The binder, a nanobody, covered a surface of helices, a strand and loops on a response regulatory domain-containing protein from Hyphomicrobium. There, a hydrophobic patch lay beside an arginine and several acidic side chains. All structures and effects on binding described here were computed, not measured.

Target sequence: MFDGNRATVLVVDDEIFVRMDLVDALAAAGYTTREAGCAAEAIEVLEQQADIAVLFTDIQMPGSMDGLALAHYVREMWPPIAIVISSGNCSPAVDDLPSGAQFLAKPYSREDFSRTLELVESRIATC

Starting nanobody: QVQLVESGGGSVQAGGSLRLSCAASGSISSISQMGWFRQAPGKEREGVAALNYDDGSTYYADSVKGRFTVSLDNAKNTVYLQMNSLKPEDTALYYCAADVFERGGSRTAGIIRYWGQGTQVTVSA

Here is the predicted structure of the unmutated complex.
């Protein structure tokens, strides 16, 4: 089980309903969260906040950069950050994902959510 | 800081209509999205409708699609929820929420969500 001293997660999703549900689930699992509604906002947060250890982004977002593009940018610019990409439509091809990213298809079970967070914690601990 | 004040709640018979208002004040130029939520007794709070300030996109819960409309009056900094064809299951405390992207200190960077006090909607059979 997670405890209350877990990493800080940046949650990126343009839909307030979906983002709030995810933030609530992460908080219940003991994570601290920051929120952004688009890739541009997410990058501003990352440039200002050294404590972000995990990016949790939806793929489909409006603007010049979608969530997959954001994930690739984050992998390049902040290599230690663990990345989770979620989508309700379909899985991206394995080659399309940034190195080491976890994919979580919507809708996901509590077990899938928990397992993904455990994998993310394993990556953070080895950094 | 953003302050949100809801109004327009009340009692109505099934099939009726109500219009909720949420007036925003304070640092309103930073609002990126506003939404309506509701909570019925004994139930969890759920999203109802939201409007993205960027491009005007709207989002609706399946249970209200075709009956509810969210809209924005920029001149009054007010978001409305027009509720038509009301049903008893729409009875709830309705809250307005606003997402504001802020560049504060390290602990506040990102979206901050502000809430109104809520306005009651009661739909009798």
């Amino acid at each position: 089980m997670f405890d209350g001293n877990r990493a800080t997660v940046l949650v990126v999703d343009d839909e307030i309903f979906v983002r709030m549900d995810l933030v609530d689930a992460l908080a219940a699992a003991g994570y601290t969260t920051r929120e952004a509604g688009c890739a541009a906002e997410a990058i501003e947060v990352l440039e200002q906040q050294a404590d972000i250890a995990v990016l949790f982004t939806d793929i489909q977002m409006p603007g010049s950069m979608d969530g997959l593009a954001l994930a690739h940018y984050v992998r390049e610019m902040w290599p230690p950050i663990a990345i989770v990409i979620s989508s309700g439509n379909c899985s991206p091809a394995v080659d399309d994902l940034p190195s080491g990213a976890q994919f979580l298809a919507k809708p996901y079970s509590r077990e899938d959510f928990s397992r993904t967070l455990e994998l993310v914690e394993s990556r953070i601990a080895t950094c | 800081q953003v302050q949100l004040v809801e109004s327009g709640g009340g009692s109505v018979q099934a099939g009726g209509s109500l219009r909720l208002s949420c007036a925003a004040s304070g640092s309103i130029s930073s609002i990126s999205q506003m939404g309506w939520f509701r909570q019925a007794p004994g139930k969890e709070r759920e999203g109802v409708a939201a409007l993205n300030y960027d491009d005007g996109s709207t989002y609706y819960a399946d249970s209200v699609k075709g009956r509810f409309t969210v809209s924005l009056d920029n001149a009054k900094n007010t978001v409305y929820l027009q509720m038509n064809s009301l049903k008893p299951e729409d009875t709830a405390l309705y809250y307005c929420a606003a997402d504001v992207f802020e560049r504060g200190g390290s602990r506040t960077a990102g979206i901050i969500r502000y809430w109104g006090q809520g306005t009651q909607v009661t739909v009798s059979a």

Numbering runs sequentially along each chain, not by an antibody scheme. Initially, binder Phe37, Ala50, Arg113 and Trp115 covered the target's hydrophobic Ile16, Phe17 and Met20. The binder's CDR3 loop extended past target Glu35 to the helix carrying Glu41, Glu44 and Val45.

## Positions 50, 107 and 109

Alanine 50 to glycine, arginine 107 to valine and alanine 109 to threonine together raised predicted affinity. Thr109 lay against target Glu44, Val45 and Gln48, whereas alanine had touched Gln49. Val107 made no lasting contact, and Gly50 largely withdrew from target Phe17. Binder Tyr59 gained packing against target Ile16 and Phe17, moving its hydrogen bond from Asp14 to the Ile16 backbone. Fuller coverage of the helix may have helped, but no mutation was isolated. All three were carried forward.

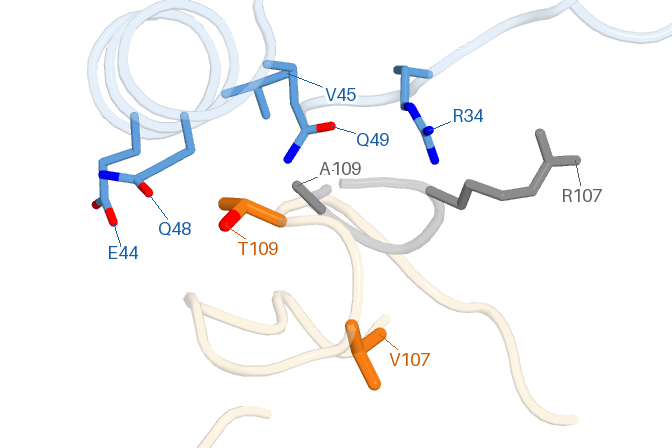
Alanine 109 to threonine and arginine 107 to valine near target Glu44, Val45, Gln48 and Gln49, with old side chains gray, new ones orange and target residues blue. Here and below, any dashes link polar atoms that lie close in one sampled model; the text counts only contacts that most of the models share.

## Position 113

Arginine 113 to tyrosine gave a far poorer predicted binder than the best design so far. Arginine had covered target Ile16 and Met20 and formed a salt bridge with Glu35, despite the like charge of nearby Arg19. The mutant could not be placed reliably, leaving the cause unclear.

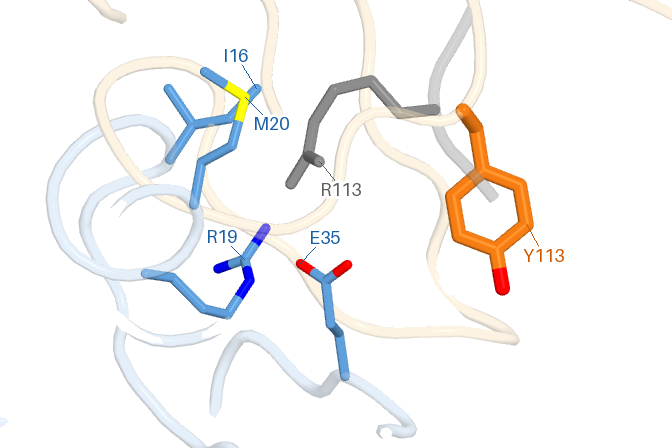
Arginine 113 to tyrosine, overlaid on the earlier pose beside target Ile16, Arg19, Met20 and Glu35.

## Position 108

With threonine 108 to isoleucine, predicted affinity fell steeply. Threonine had rested against target Gln49. A larger, nonpolar side chain may suit that polar neighbor poorly, although the mutant gave no dependable binding geometry to check.

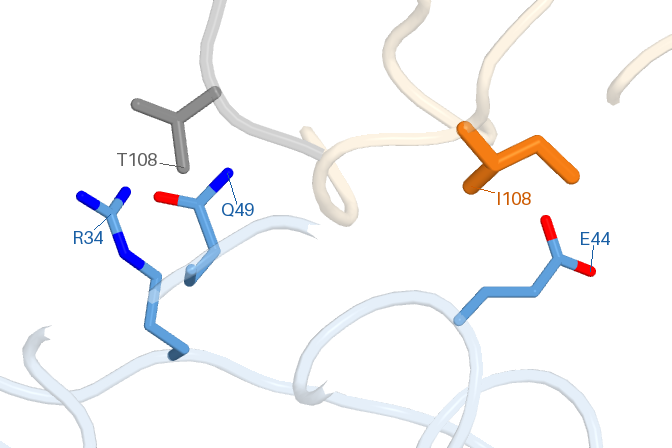
Threonine 108 to isoleucine, overlaid on the earlier pose near target Arg34, Glu44 and Gln49.

## Positions 50, 107, 108 and 113

Glycine 50 to alanine, valine 107 to glycine, threonine 108 to glycine and arginine 113 to tyrosine had a positive predicted effect, and this mutant became the best design so far. Ala50 regained target Phe17, the Gly107 backbone hydrogen-bonded to target Arg34, and Gly108 only grazed the surface. Tyr113 still covered target Ile16 and Met20 while hydrogen-bonding to both Arg19 and Glu35. Binder Ile111 gained contact with target Arg19, while binder Tyr59 lost its contacts with Ile16.

A neutral hydroxyl can engage both charges without arginine's repulsion. Yet tyrosine alone had fared badly, so its value apparently depended on the accompanying mutations, perhaps because the glycines let the loop settle differently.

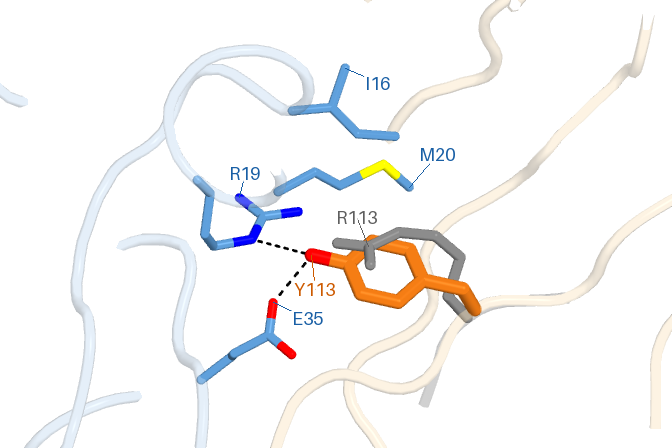
Arginine 113 to tyrosine among target Ile16, Arg19, Met20 and Glu35.

## Positions 59, 107, 110 and 113

The mutant combining tyrosine 59 to glutamate, glycine 107 to alanine, glycine 110 to alanine and tyrosine 113 to alanine was far inferior by the score. No trustworthy complex emerged. It removed the Tyr113 ring and hydroxyl, restricted two flexible positions and put an acid where Tyr59 had touched target Glu15. Any of these could have contributed.

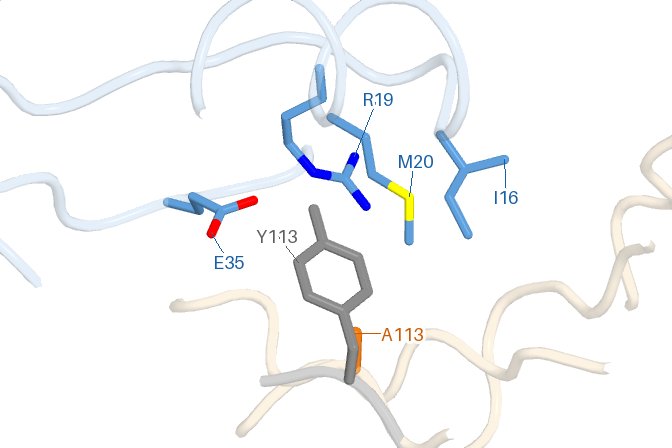
Tyrosine 113 to alanine, superimposed on the earlier pose with target Ile16, Arg19, Met20 and Glu35.

## Positions 59, 109, 111 and 113

Tyrosine 59 to tryptophan, threonine 109 to alanine, isoleucine 111 to lysine and tyrosine 113 to valine sharply lowered predicted affinity. Trp59 touched target Phe17 instead of Glu15, and Ala109 traded packing against target Val45 and Gln48 for a backbone hydrogen bond to Gln48. Val113 reached target Ile16 and Met20 but lost Arg19 and Glu35. Lys111 kept isoleucine's contacts and added a salt bridge to target Glu41, which did not rescue the combination.

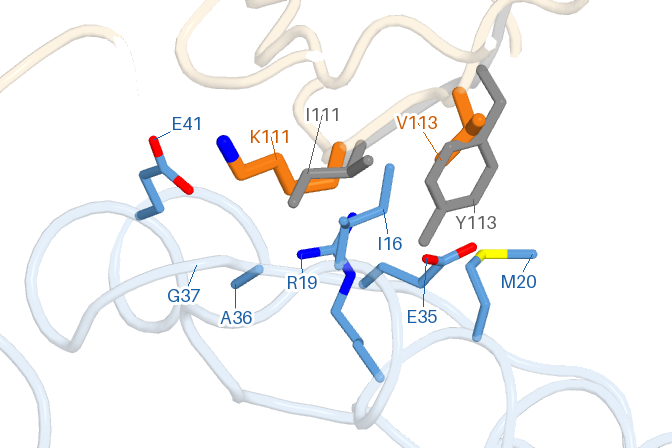
Isoleucine 111 to lysine and tyrosine 113 to valine near target Ile16, Arg19, Met20, Glu35 and Glu41.

## Position 101

Changing phenylalanine 101 to tryptophan had a strongly negative predicted effect. Phenylalanine had lain across target Glu41, Glu44 and Val45; even glutamates offer a ring some nonpolar surface along their carbon stems. The larger indole may not have fitted, though the mutant's placement was uncertain.

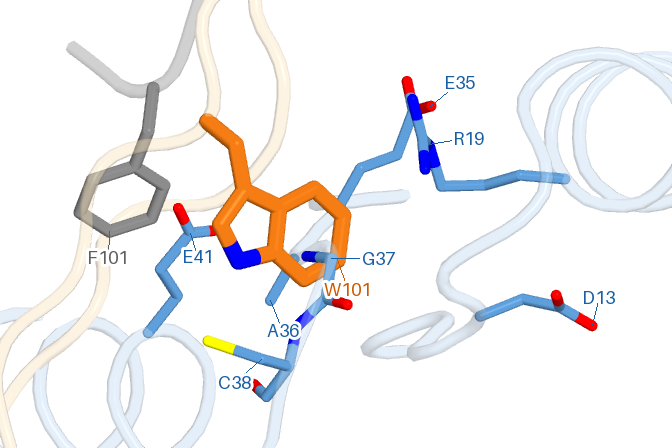
Phenylalanine 101 to tryptophan, overlaid on the earlier pose near target Arg19, Glu35, Ala36 and Glu41.

## Position 59

Tyrosine 59 to arginine made a much poorer predicted binder. The ring had leaned against target Glu15. Arginine might seem a natural partner for that acid, but no reliable complex was modelled, suggesting that opposite charge alone could not replace the tyrosine.

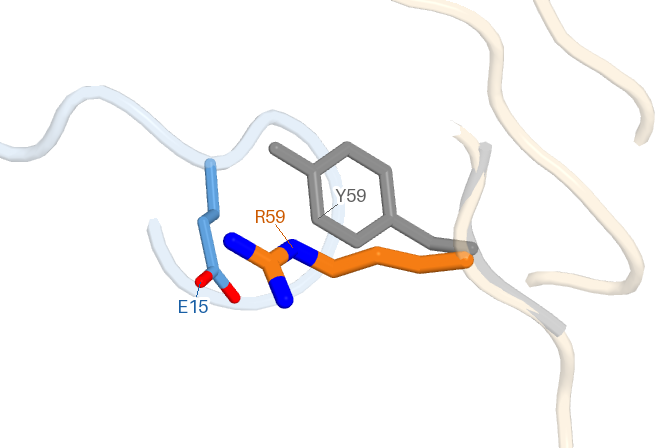
Tyrosine 59 to arginine, superimposed on the earlier pose beside target Glu15.

## Position 110

On mutation of glycine 110 to serine, predicted affinity fell markedly. Glycine had only brushed target Glu35 and Val45, and serine held no lasting contact. Binder Tyr59 gained a hydrogen bond to target Asp14, but Gly107 lost its bond to target Arg34, and Gln33 and Thr109 lost packing against target Ile16 and Gln48, respectively. These scattered changes suggest that glycine permitted a loop shape that serine disturbed.

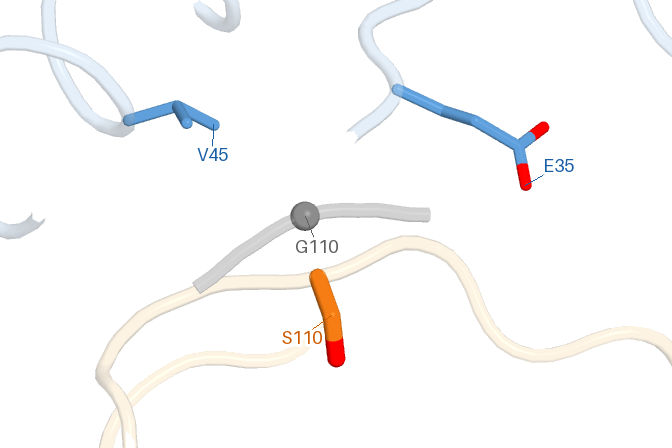
Glycine 110 to serine beside target Glu35 and Val45.

## Position 113

Tyrosine 113 to leucine was inferior by the score. Leucine preserved the hydrophobic contacts with target Ile16 and Met20, but lost packing against Glu35 and the hydrogen bonds to Arg19 and Glu35. This single mutation suggests that tyrosine's reach and hydroxyl added something beyond covering the patch.

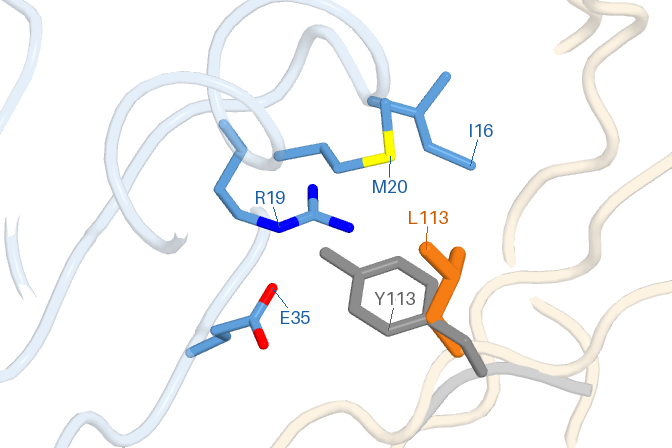
Tyrosine 113 to leucine among target Ile16, Arg19, Met20 and Glu35.

## Position 112

Isoleucine 112 to threonine left predicted affinity essentially unchanged and was not kept. Neither residue consistently touched the target, which fits a position with little need for a hydrophobic side chain.

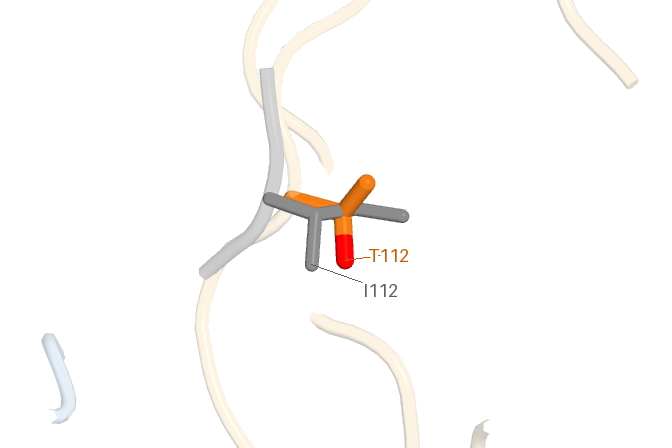
Isoleucine 112 to threonine, with no target residue near enough to draw.

## Positions 32, 33 and 112

Together, serine 32 to glycine, glutamine 33 to glutamate and isoleucine 112 to arginine produced a far poorer predicted binder. Positions 32 and 112 had no persistent target contact before or after. Glu33 kept glutamine's hydrogen bond to the target Ile16 backbone, lost the one to Asp14 and lay against Glu15. Binder Gly107 also lost its bond to target Arg34. Replacing an amide donor with a negative charge beside two acids is a plausible cause, but was not tested alone.

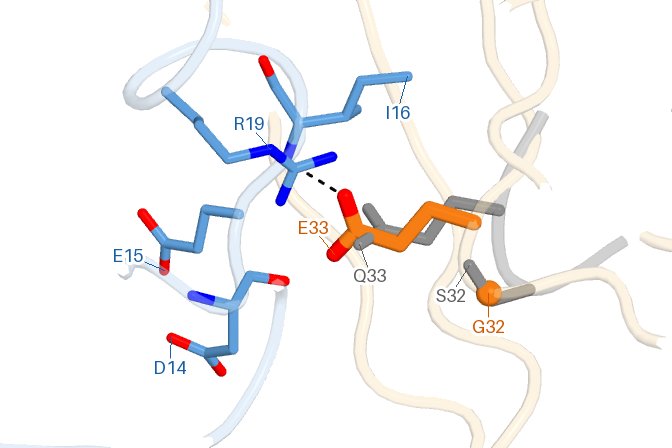
Glutamine 33 to glutamate and serine 32 to glycine near target Asp14, Glu15, Ile16 and Arg19.

## Position 109

For threonine 109 to valine, the predicted effect was strongly negative. Threonine had sat against target Val45 and Gln48, whereas the mutant had no convincing placement. Valine is similar in shape but replaces the hydroxyl with a methyl, so polarity may have mattered, although threonine's contacts did not show how.

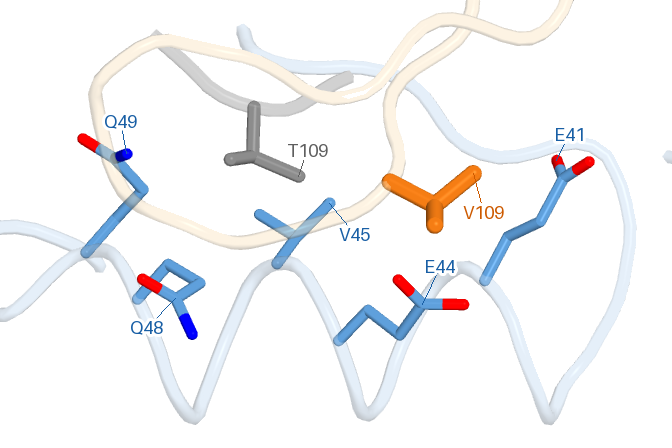
Threonine 109 to valine, overlaid on the earlier pose near target Glu44, Val45 and Gln48.

## Position 112

With isoleucine 112 to lysine, predicted affinity rose, and the mutation was kept. Neither side chain engaged the target steadily, so contacts did not explain the gain. Longer-range attraction to this acidic target is one possibility. That would fit threonine's lack of effect, while arginine had been tried only alongside other mutations.

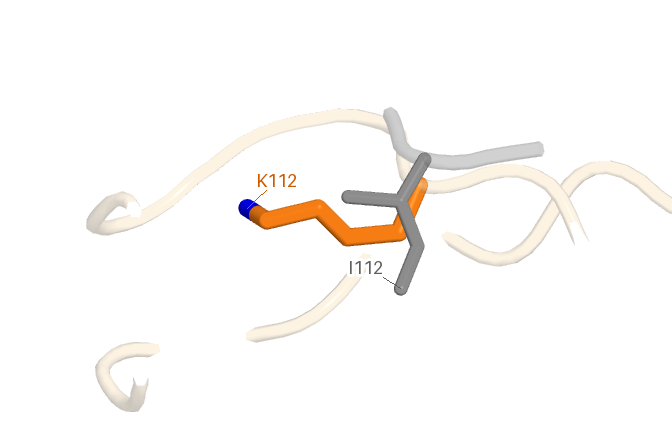
Isoleucine 112 to lysine, with no target residue close enough to show.

## Position 111

Isoleucine 111 to asparagine yielded a poorer predicted binder. Asparagine retained contact with target Arg19, Glu35 and Ala36, including the backbone pairing with Glu35, and added hydrogen bonds to the Ala36 and Gly37 backbones. Those bonds may not have repaid the cost of stripping water from an amide and giving up a hydrophobic side chain.

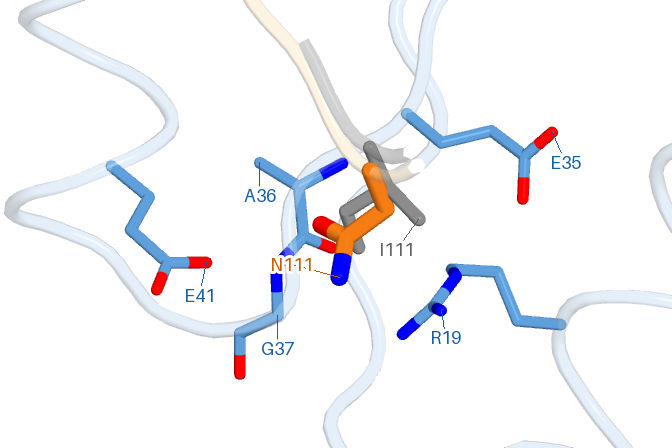
Isoleucine 111 to asparagine near target Arg19, Glu35, Ala36 and Gly37.

## What the predictions favored

The best design overall: QVQLVESGGGSVQAGGSLRLSCAASGSISSISQMGWFRQAPGKEREGVAALNYDDGSTYYADSVKGRFTVSLDNAKNTVYLQMNSLKPEDTALYYCAADVFERGGSGGTGIKYYWGQGTQVTVSA

It was a far better predicted binder than the start, with a confidently modelled interface. It differed by Gly107, Gly108, Thr109, Lys112 and Tyr113, all in CDR3.

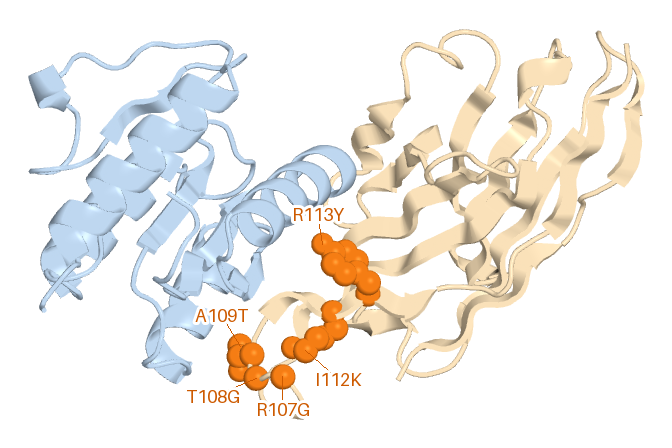
The final complex, with the target pale blue, the binder pale orange and side chains that differ from the start as orange spheres.

The predictions favored nonpolar cover for target Phe17 and Met20, supplied by binder Phe37, Ala50 and Trp115, of which only position 50 was varied. Where the patch met target Arg19 and Glu35, they favored binder Tyr113, with its ring and hydroxyl, in the company of Ala50, Gly107 and Gly108. Elsewhere on the binder they preferred hydrophobic Ile111 against the strand, Phe101 and the small, polar Thr109 against the helix, flexible Gly110, and Lys112 away from direct contact. Beside the acidic loop, binder Tyr59 and probably the neutral amide of Gln33 were worth keeping. Salt bridges from binder Asp99 to target Arg19 and binder Arg103 to target Glu44 persisted but went untested.

The predictions argued against extra bulk at binder positions 101, 108 and 110, valine at 109, arginine at 59, smaller aliphatic replacements for Tyr113 and, less certainly, acids facing target Asp14 and Glu15. Neither mutant that added polar bonds at position 111 improved predicted binding.